Biochemist: The target is a DUF2513 domain-containing protein.

Target sequence: MTIAGYIKQRFSYIGEMSDVGASDFALDFGFNADKEASTEDKKLIGTLIDGFIEKNILHPTSVDESGFSASWSVDSIKTHIKLLLKKYGIDLNEETAAIVGLSVIKDVSDIW

Starting binder sequence: SKEEAEKLIKKAYKRTEKEFKEAKKELKKNPGNSEERQAIAIEHYSKLEIFADVLLKLGNKKLYKKYKKKAKKLLKELLQ

Modelled complex:
């Protein structure tokens, strides 16, 4: 399978990623989307995707530095997640949408 | 190989670092609201942090520490 195909597969547990979105992710992270994914490619890409999902979608983090502290507002986190989902063409499944938005019941939920 | 993976991650980090600096310049010209500024900071900083963390997993602790420090400096500059 291609690198873009593997990316799409790795994202599938949080939702459906578009073909264009998978290609854009590959480009943004420095991969050739159309190359056949080697075992080594899959290992590196898998590590990157796991980190990306954890730090950007599931558990956005705050930063604490000496004499300076940053914490992300709820609205900034929601804006960040919305923009990433749009950028990479990701349609979250119900379980993940509930995790990040606390409710999938409302079409006008905080994420969409 | 580890060497090829490191080269790819270094290139991706440097590209993201450039994009972060360009985003900072654009916000100075056209300031967004606080939420838009934070969303931009979260996106770019998290990418830089992910790349640094991969370097640690590849065994390059020296470059990991360098890249984490640079990422935090850029974040501080954007948020001030």
């Amino acid at each position: 399978m291609t690198i873009a195909g593997y990316i799409k597969q790795r994202f599938s547990y949080i939702g459906e990623m578009s073909d264009v979105g998978a290609s854009d992710f590959a480009l943004d992270f420095g991969f050739n989307a159309d190359k056949e994914a080697s075992t080594e490619d899959k290992k590196l890409i898998g590590t990157l995707i796991d980190g990306f999902i954890e730090k950007n979608i599931l558990h956005p983090t705050s930063v604490d530095e000496s004499g300076f502290s940053a914490s992300w507002s709820v609205d900034s986190i929601k804006t960040h997640i919305k923009l990433l989902l749009k950028k990479y063409g990701i349609d979250l499944n119900e379980e993940t949408a509930a995790i990040v938005g606390l409710s999938v019941i409302k079409d006008v939920s905080d994420i969409w | 190989s580890k060497e090829e993976a490191e080269k790819l991650i270094k290139k991706a980090y440097k590209r993201t670092e450039k994009e972060f600096k360009e985003a900072k310049k654009e916000l100075k010209k056209n300031p967004g609201n606080s939420e838009e500024r934070q969303a931009i900071a979260i996106e770019h900083y998290s990418k830089l942090e992910i790349f640094a963390d991969v370097l640690l997993k590849l065994g390059n602790k020296k470059l990991y520490k360098k890249y984490k420090k640079k990422a935090k400096k850029l974040l501080k500059e954007l948020l001030q």

Structural biologist: Every structure and effect on binding discussed here is a computational prediction rather than a measurement.

Biochemist: Round one makes S46->Y and E49->Y in the binder's second helix. S46 hydrogen-bonds to target N56, and E49 forms a salt bridge with target K55. What happens?

Structural biologist: Predicted binding is about the same, so the starting design stays. Y46 reaches target P60, S62, V63 and W72, and Y49 lies against target K55 and E65. However, binder positions 49 and 53 both lose their salt bridges to K55, which may offset the added packing.

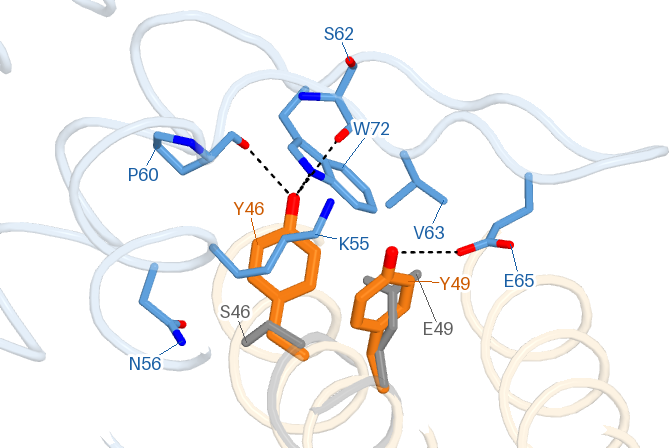
S46->Y and E49->Y near target K55, N56, P60 and W72, with old side chains gray, new ones orange and target residues blue. Each close-up shows one of several predicted models, with close polar atoms joined by dashes; a bond that most other predictions lack is treated as absent in the text.

Biochemist: Round two makes L8->F and A12->N in the first helix. L8 rests on target F31, while A12 grazes target F29.

Structural biologist: The pair is predicted to strengthen binding greatly, and both substitutions carry forward. F8 covers target G30, F31 and L44, N12 makes only light contact, and binder K47 gains a hydrogen bond to the backbone of target D28. The larger ring plausibly suits this hydrophobic patch, though either substitution could contribute.

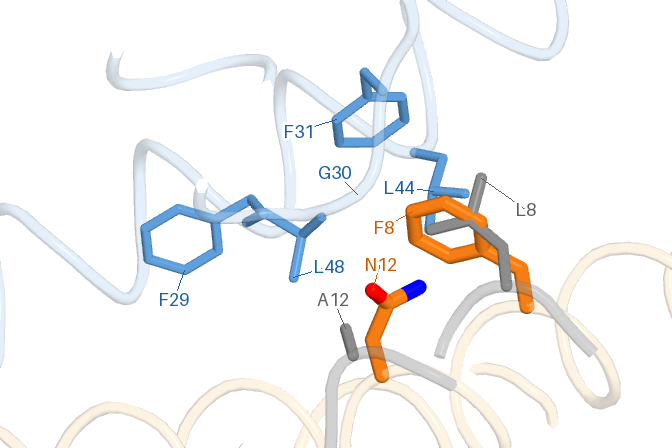
L8->F and A12->N beside target F29, G30, F31 and L44.

Biochemist: What about R15->Y, A39->L and A41->V in round three? R15 hydrogen-bonds to the backbone of target D28. In the second helix, A39 skims target S76, T79 and H80, and A41 sits against target W72.

Structural biologist: This variant is expected to be a far weaker binder than the best design so far. It cannot be placed reliably on the target, so there are no contacts to explain why.

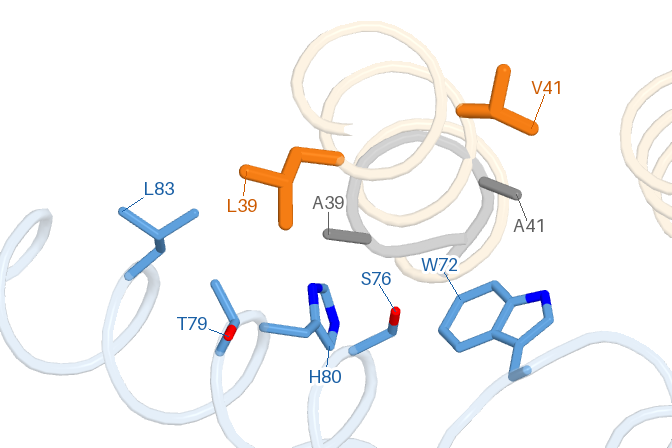
A39->L and A41->V with target W72, S76, T79 and H80.

Biochemist: Round four combines N12->A, R15->K and F51->I. N12 brushes target F29 and G30, R15 bonds to target D28, and F51, in the second helix, lies on target F29 and L48.

Structural biologist: It is predicted to bind much worse. K15 keeps the backbone bond, but I51 loses target L48, and binder S46 and K47 lose their hydrogen bonds. Isoleucine may fill the hydrophobic surface less well than phenylalanine, although its effect is not isolated.

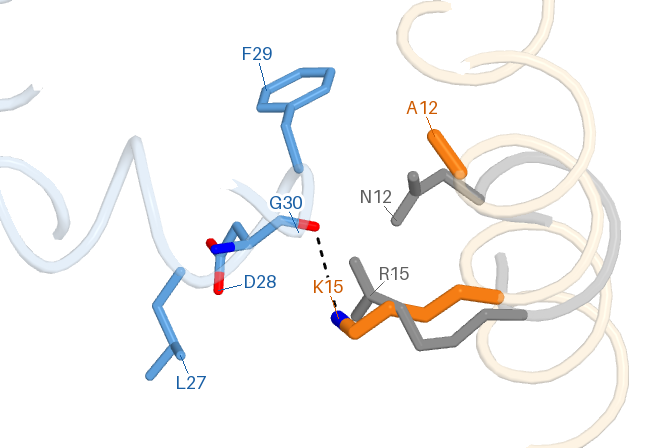
R15->K and N12->A near target D28, F29 and G30.

Biochemist: Round five tries F8->V, I9->L and Y45->G. F8 covers target G30, F31 and L44, I9 just reaches that leucine, and Y45, in the second helix, contacts target V63.

Structural biologist: Together they are predicted to destabilize the complex severely. L9 packs against target L44, but V8 loses target G30, G45 has no lasting contact, and binder Q38 loses much of its hold. Lost bulk is a likely cause, and glycine may also loosen the helix.

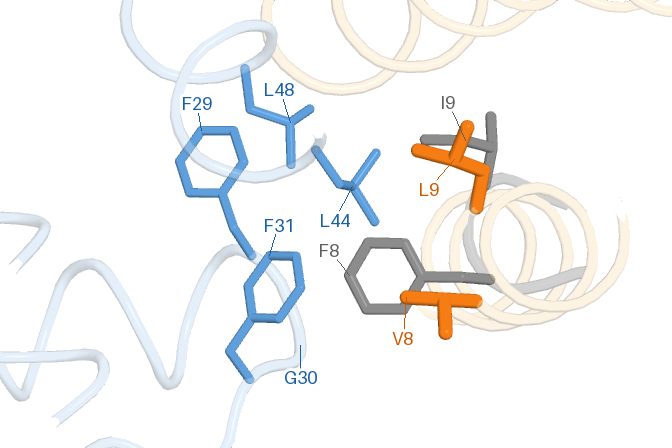
F8->V and I9->L beside target G30, F31 and L44.

Biochemist: Round six brings F8->L, Q38->E and K68->M. F8 occupies the same patch. Q38, in the second helix, touches target W72 and hydrogen-bonds to target S76 and the S73 backbone. K68, in the third helix, has no regular partner.

Structural biologist: The model predicts weaker binding. E38 preserves the glutamine's contacts and M68 remains unengaged, while L8 retains only target F31. That suggests the cost lies in reduced coverage at position 8.

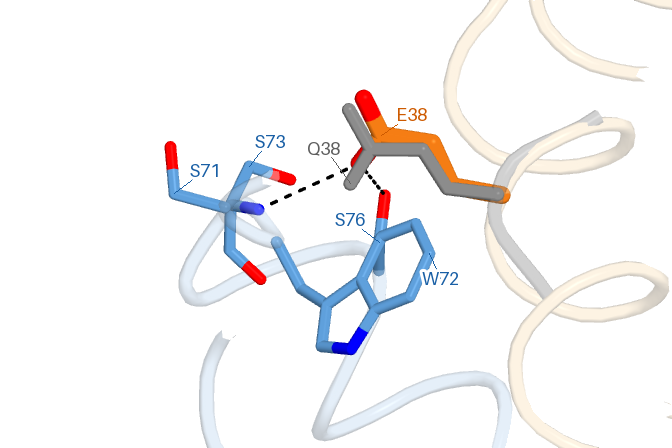
Q38->E with target W72, S73 and S76.

Biochemist: In round seven, Q38->E comes with E22->K and A39->I. Q38 has those same partners, A39 lightly touches target S76, T79 and H80, and E22, in the first helix, has no persistent contact.

Structural biologist: This is expected to be a stronger binder, and it becomes the best design so far. E38 adds a hydrogen bond to the side chain of target S73, I39 settles against target S76 and T79, and K22 stays free. A carboxylate accepts hydrogen bonds from serine well, and isoleucine offers more surface than alanine, so both may help.

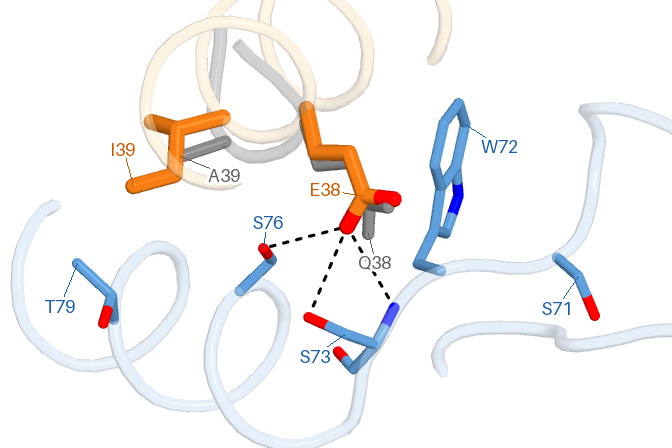
Q38->E and A39->I near target W72, S73, S76 and T79.

Biochemist: Round eight makes F8->V, E38->A and E49->H. F8 sits on the target's F31 patch, E38 bonds to target S73 and S76, and E49 pairs with target K55. How does it fare?

Structural biologist: Binding is predicted to weaken sharply. V8 keeps only target L44, A38 cannot make the serine bonds, and H49 loses the salt bridge. Three separate sites suffer at once, so the blame may be shared.

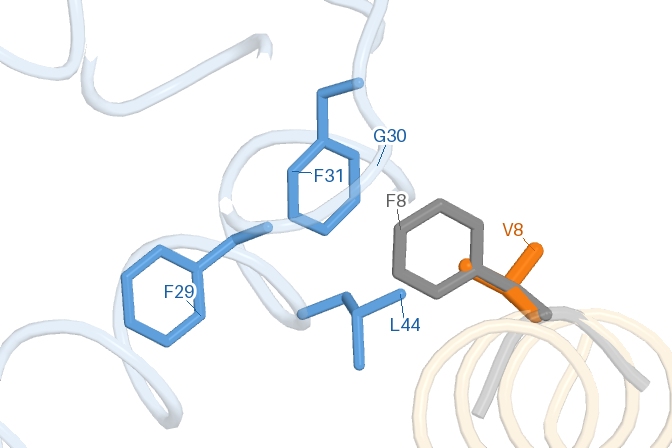
F8->V beside target G30, F31 and L44.

Biochemist: Round nine has F8->V with I9->S and K57->E. F8 and I9 both contact target L44, and K57, in the second helix, leans on target T47.

Structural biologist: The prediction is for far worse binding. Neither V8 nor S9 holds a stable contact, E57 only grazes target T47, and binder E43 loses its salt bridge to target K87. Smaller side chains probably cost the first helix its hydrophobic grip.

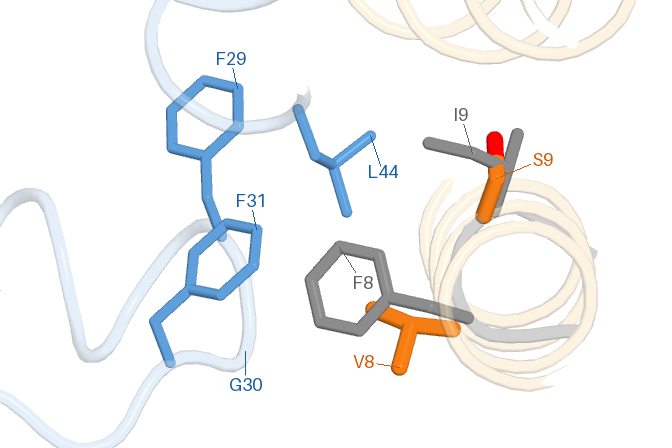
F8->V and I9->S near target F31 and L44.

Biochemist: Round ten tries S1->K, E35->L and F51->M. The backbone of S1, at the binder's tip, bonds to target E40. E35, in the second helix, touches target S76 and bonds to T79, while F51 spans target F29 and L48.

Structural biologist: These are predicted to weaken binding. K1 hardly reaches target E40, L35 lies against target D75 and S76 without the threonine bond, and M51 loses target L48. Any of those losses could matter.

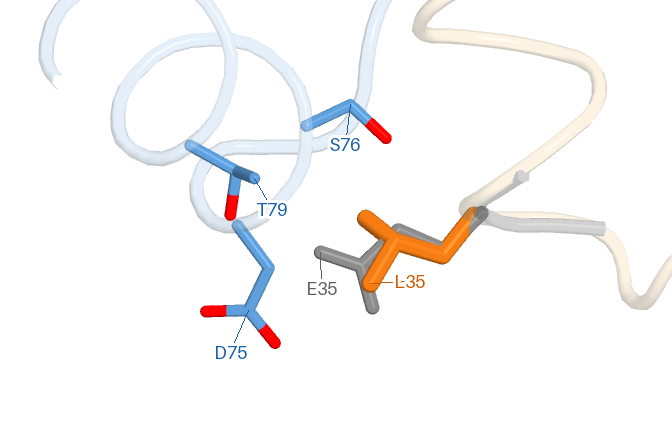
E35->L with target D75, S76 and T79.

Biochemist: And E38->I with I42->A in round eleven? E38 bonds to the two target serines, and I42, a helical turn away, contacts target W72, S76 and H80.

Structural biologist: A weaker binder is expected. I38 meets target S71 and W72, and A42 meets target F68 and W72, but the serine bonds and the histidine contact disappear. Nonpolar contact around the tryptophan apparently does not replace them.

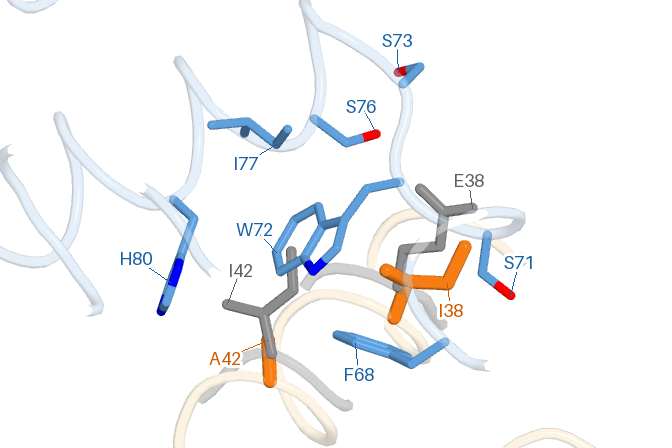
E38->I and I42->A among target W72, S73, S76 and H80.

Biochemist: Round twelve pairs F8->L with V54->A. F8 covers target G30, F31 and L44, and V54, in the second helix, rests on target L48.

Structural biologist: Predicted binding is essentially unchanged, and the pair is not kept. A54 only brushes target T47 and L48. L8 holds both target F31 and L44 this time, which may explain why leucine is tolerated better than in round six.

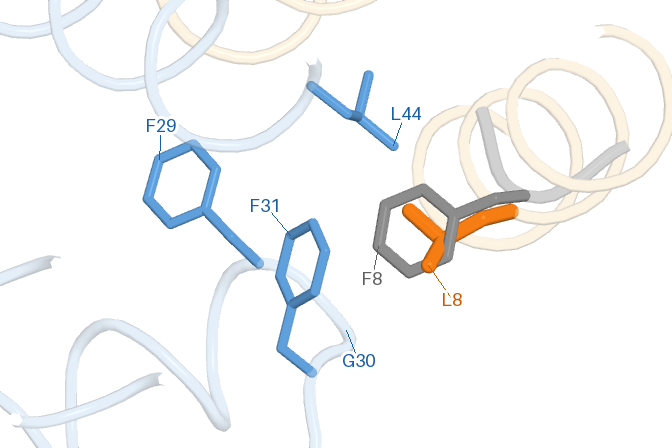
F8->L beside target G30, F31 and L44.

Biochemist: Round thirteen combines K10->E, I42->K and V54->A. K10, in the first helix, has no regular partner, I42 touches target W72, S76 and H80, and V54 touches target L48.

Structural biologist: The combination is predicted to stabilize the complex, and all three carry forward. K42 still lies along target W72 and H80, and now also contacts target P60 and hydrogen-bonds to its backbone. E10 and A54 make little or no contact. Lysine may fit because its long hydrocarbon stem packs while its amine reaches a carbonyl, but it is not tested alone.

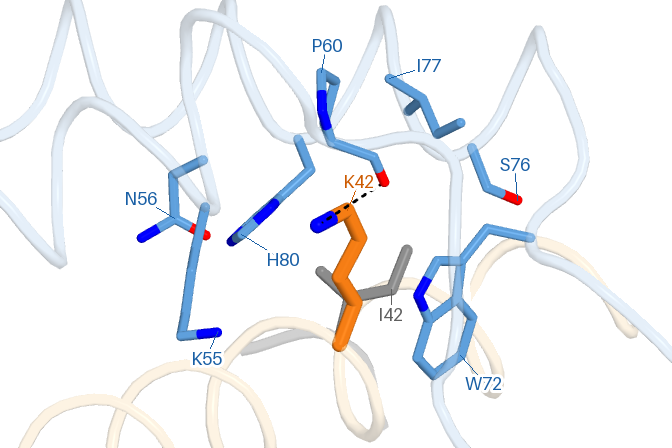
I42->K with target P60, W72 and H80.

Biochemist: Round fourteen makes A41->L and K42->I. Both original residues touch target W72, and K42 also engages target P60 and H80.

Structural biologist: It is predicted to bind far worse, with no dependable arrangement of the complex to inspect. Since earlier designs accommodate I42, crowding by L41 is a reasonable guess, consistent with the A41->V variant in round three.

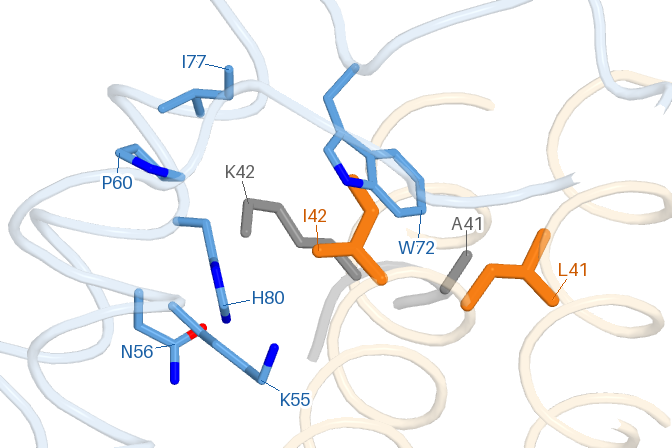
K42->I and A41->L laid onto the earlier design's pose, near target P60, W72 and H80.

Biochemist: What do N12->W and E35->R do in round fifteen? N12 skims target F29 and G30, while E35 touches target D75 and S76 and bonds to T79.

Structural biologist: They are predicted to destabilize the complex. W12 packs against target F29 and G30, and R35 forms a salt bridge with target D75, so the new contacts do not explain the result. Losing the bond to target T79, as in round ten, may contribute.

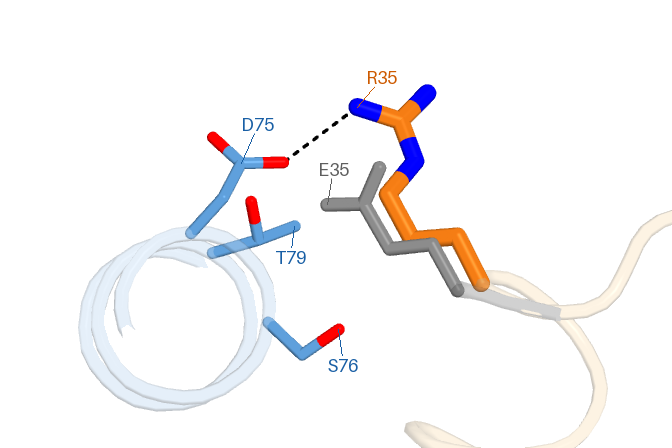
E35->R near target D75, S76 and T79.

Biochemist: Round sixteen tries R15->Y, S46->N and L79->I. R15 bonds to the backbone of target D28, S46 bonds to target N56, and L79, in the third helix, lies on target F68 and W72.

Structural biologist: Much weaker binding is predicted, and the binder's placement is too uncertain to interpret. Both variants carrying R15->Y behave this way, which casts suspicion on tyrosine there, though each has other substitutions.

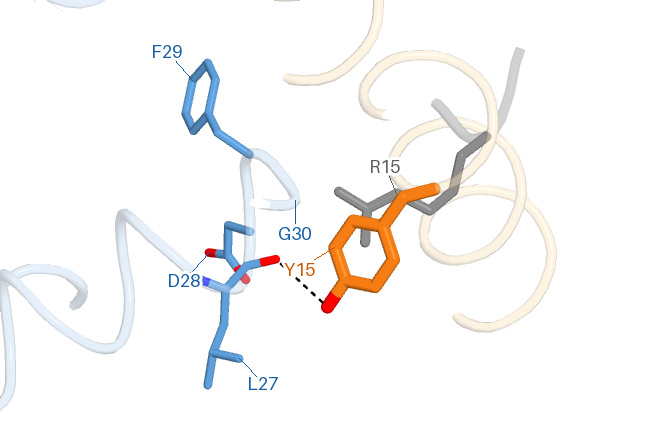
R15->Y beside target L27, D28 and F29.

Biochemist: Round seventeen makes E38->A, K42->I and I50->F. E38 bonds to target S73 and S76, K42 bonds to target P60, and I50, in the second helix, nestles among target F29, L48, G51 and F52.

Structural biologist: This is expected to be a far weaker binder. The hydrogen bonds from positions 38 and 42 vanish. F50 reaches target F31, but binder F8 and I9 lose target L44, so the larger ring may also displace the first helix.

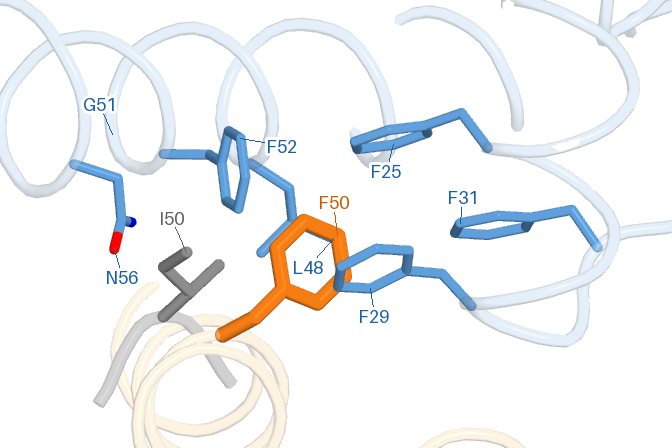
I50->F among target F29, F31, L48 and F52.

Biochemist: Which design comes out best overall?

Structural biologist: The one from round thirteen, carrying L8->F, K10->E, A12->N, E22->K, Q38->E, A39->I, I42->K and V54->A. It is predicted to bind far better than the start, with a confidently modelled interface.

Its sequence is: SKEEAEKFIEKNYKRTEKEFKKAKKELKKNPGNSEEREIIAKEHYSKLEIFADALLKLGNKKLYKKYKKKAKKLLKELLQ

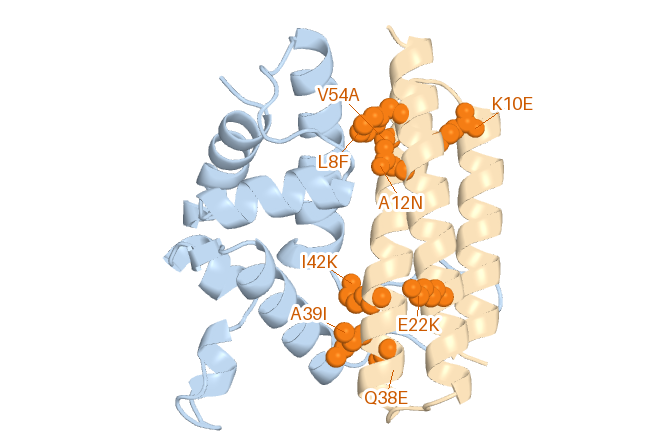
The whole final complex, with the target pale blue, the binder pale orange and side chains that differ from the start as orange spheres.

Biochemist: So what does this target want from a binder?

Structural biologist: The substitutions come in groups, so individual preferences are inferences. The predictions favor hydrophobic cover over target F29, F31, L44 and L48, supplied by binder F8, I9, I50 and F51. Leucine can sometimes serve at position 8, and alanine suffices at 54.

Around target W72, they favor packing combined with hydrogen bonds: binder E38 for target S73 and S76, K42 for the target P60 backbone, and E35 for target T79, alongside binder I39, L79 and a small A41. The best design also keeps backbone bonds to target D28 from binder R15 and K47, and meets target K55 and K87 with acidic side chains at binder positions 49, 53 and 43.

The predictions disfavor combinations that put valine at binder position 8 or tyrosine at 15, enlarge 41 or 50, remove the ring at 51, or strip the hydrogen bonds from 35 and 38. Added bulk appears to pay only when the existing packing and polar contacts largely survive.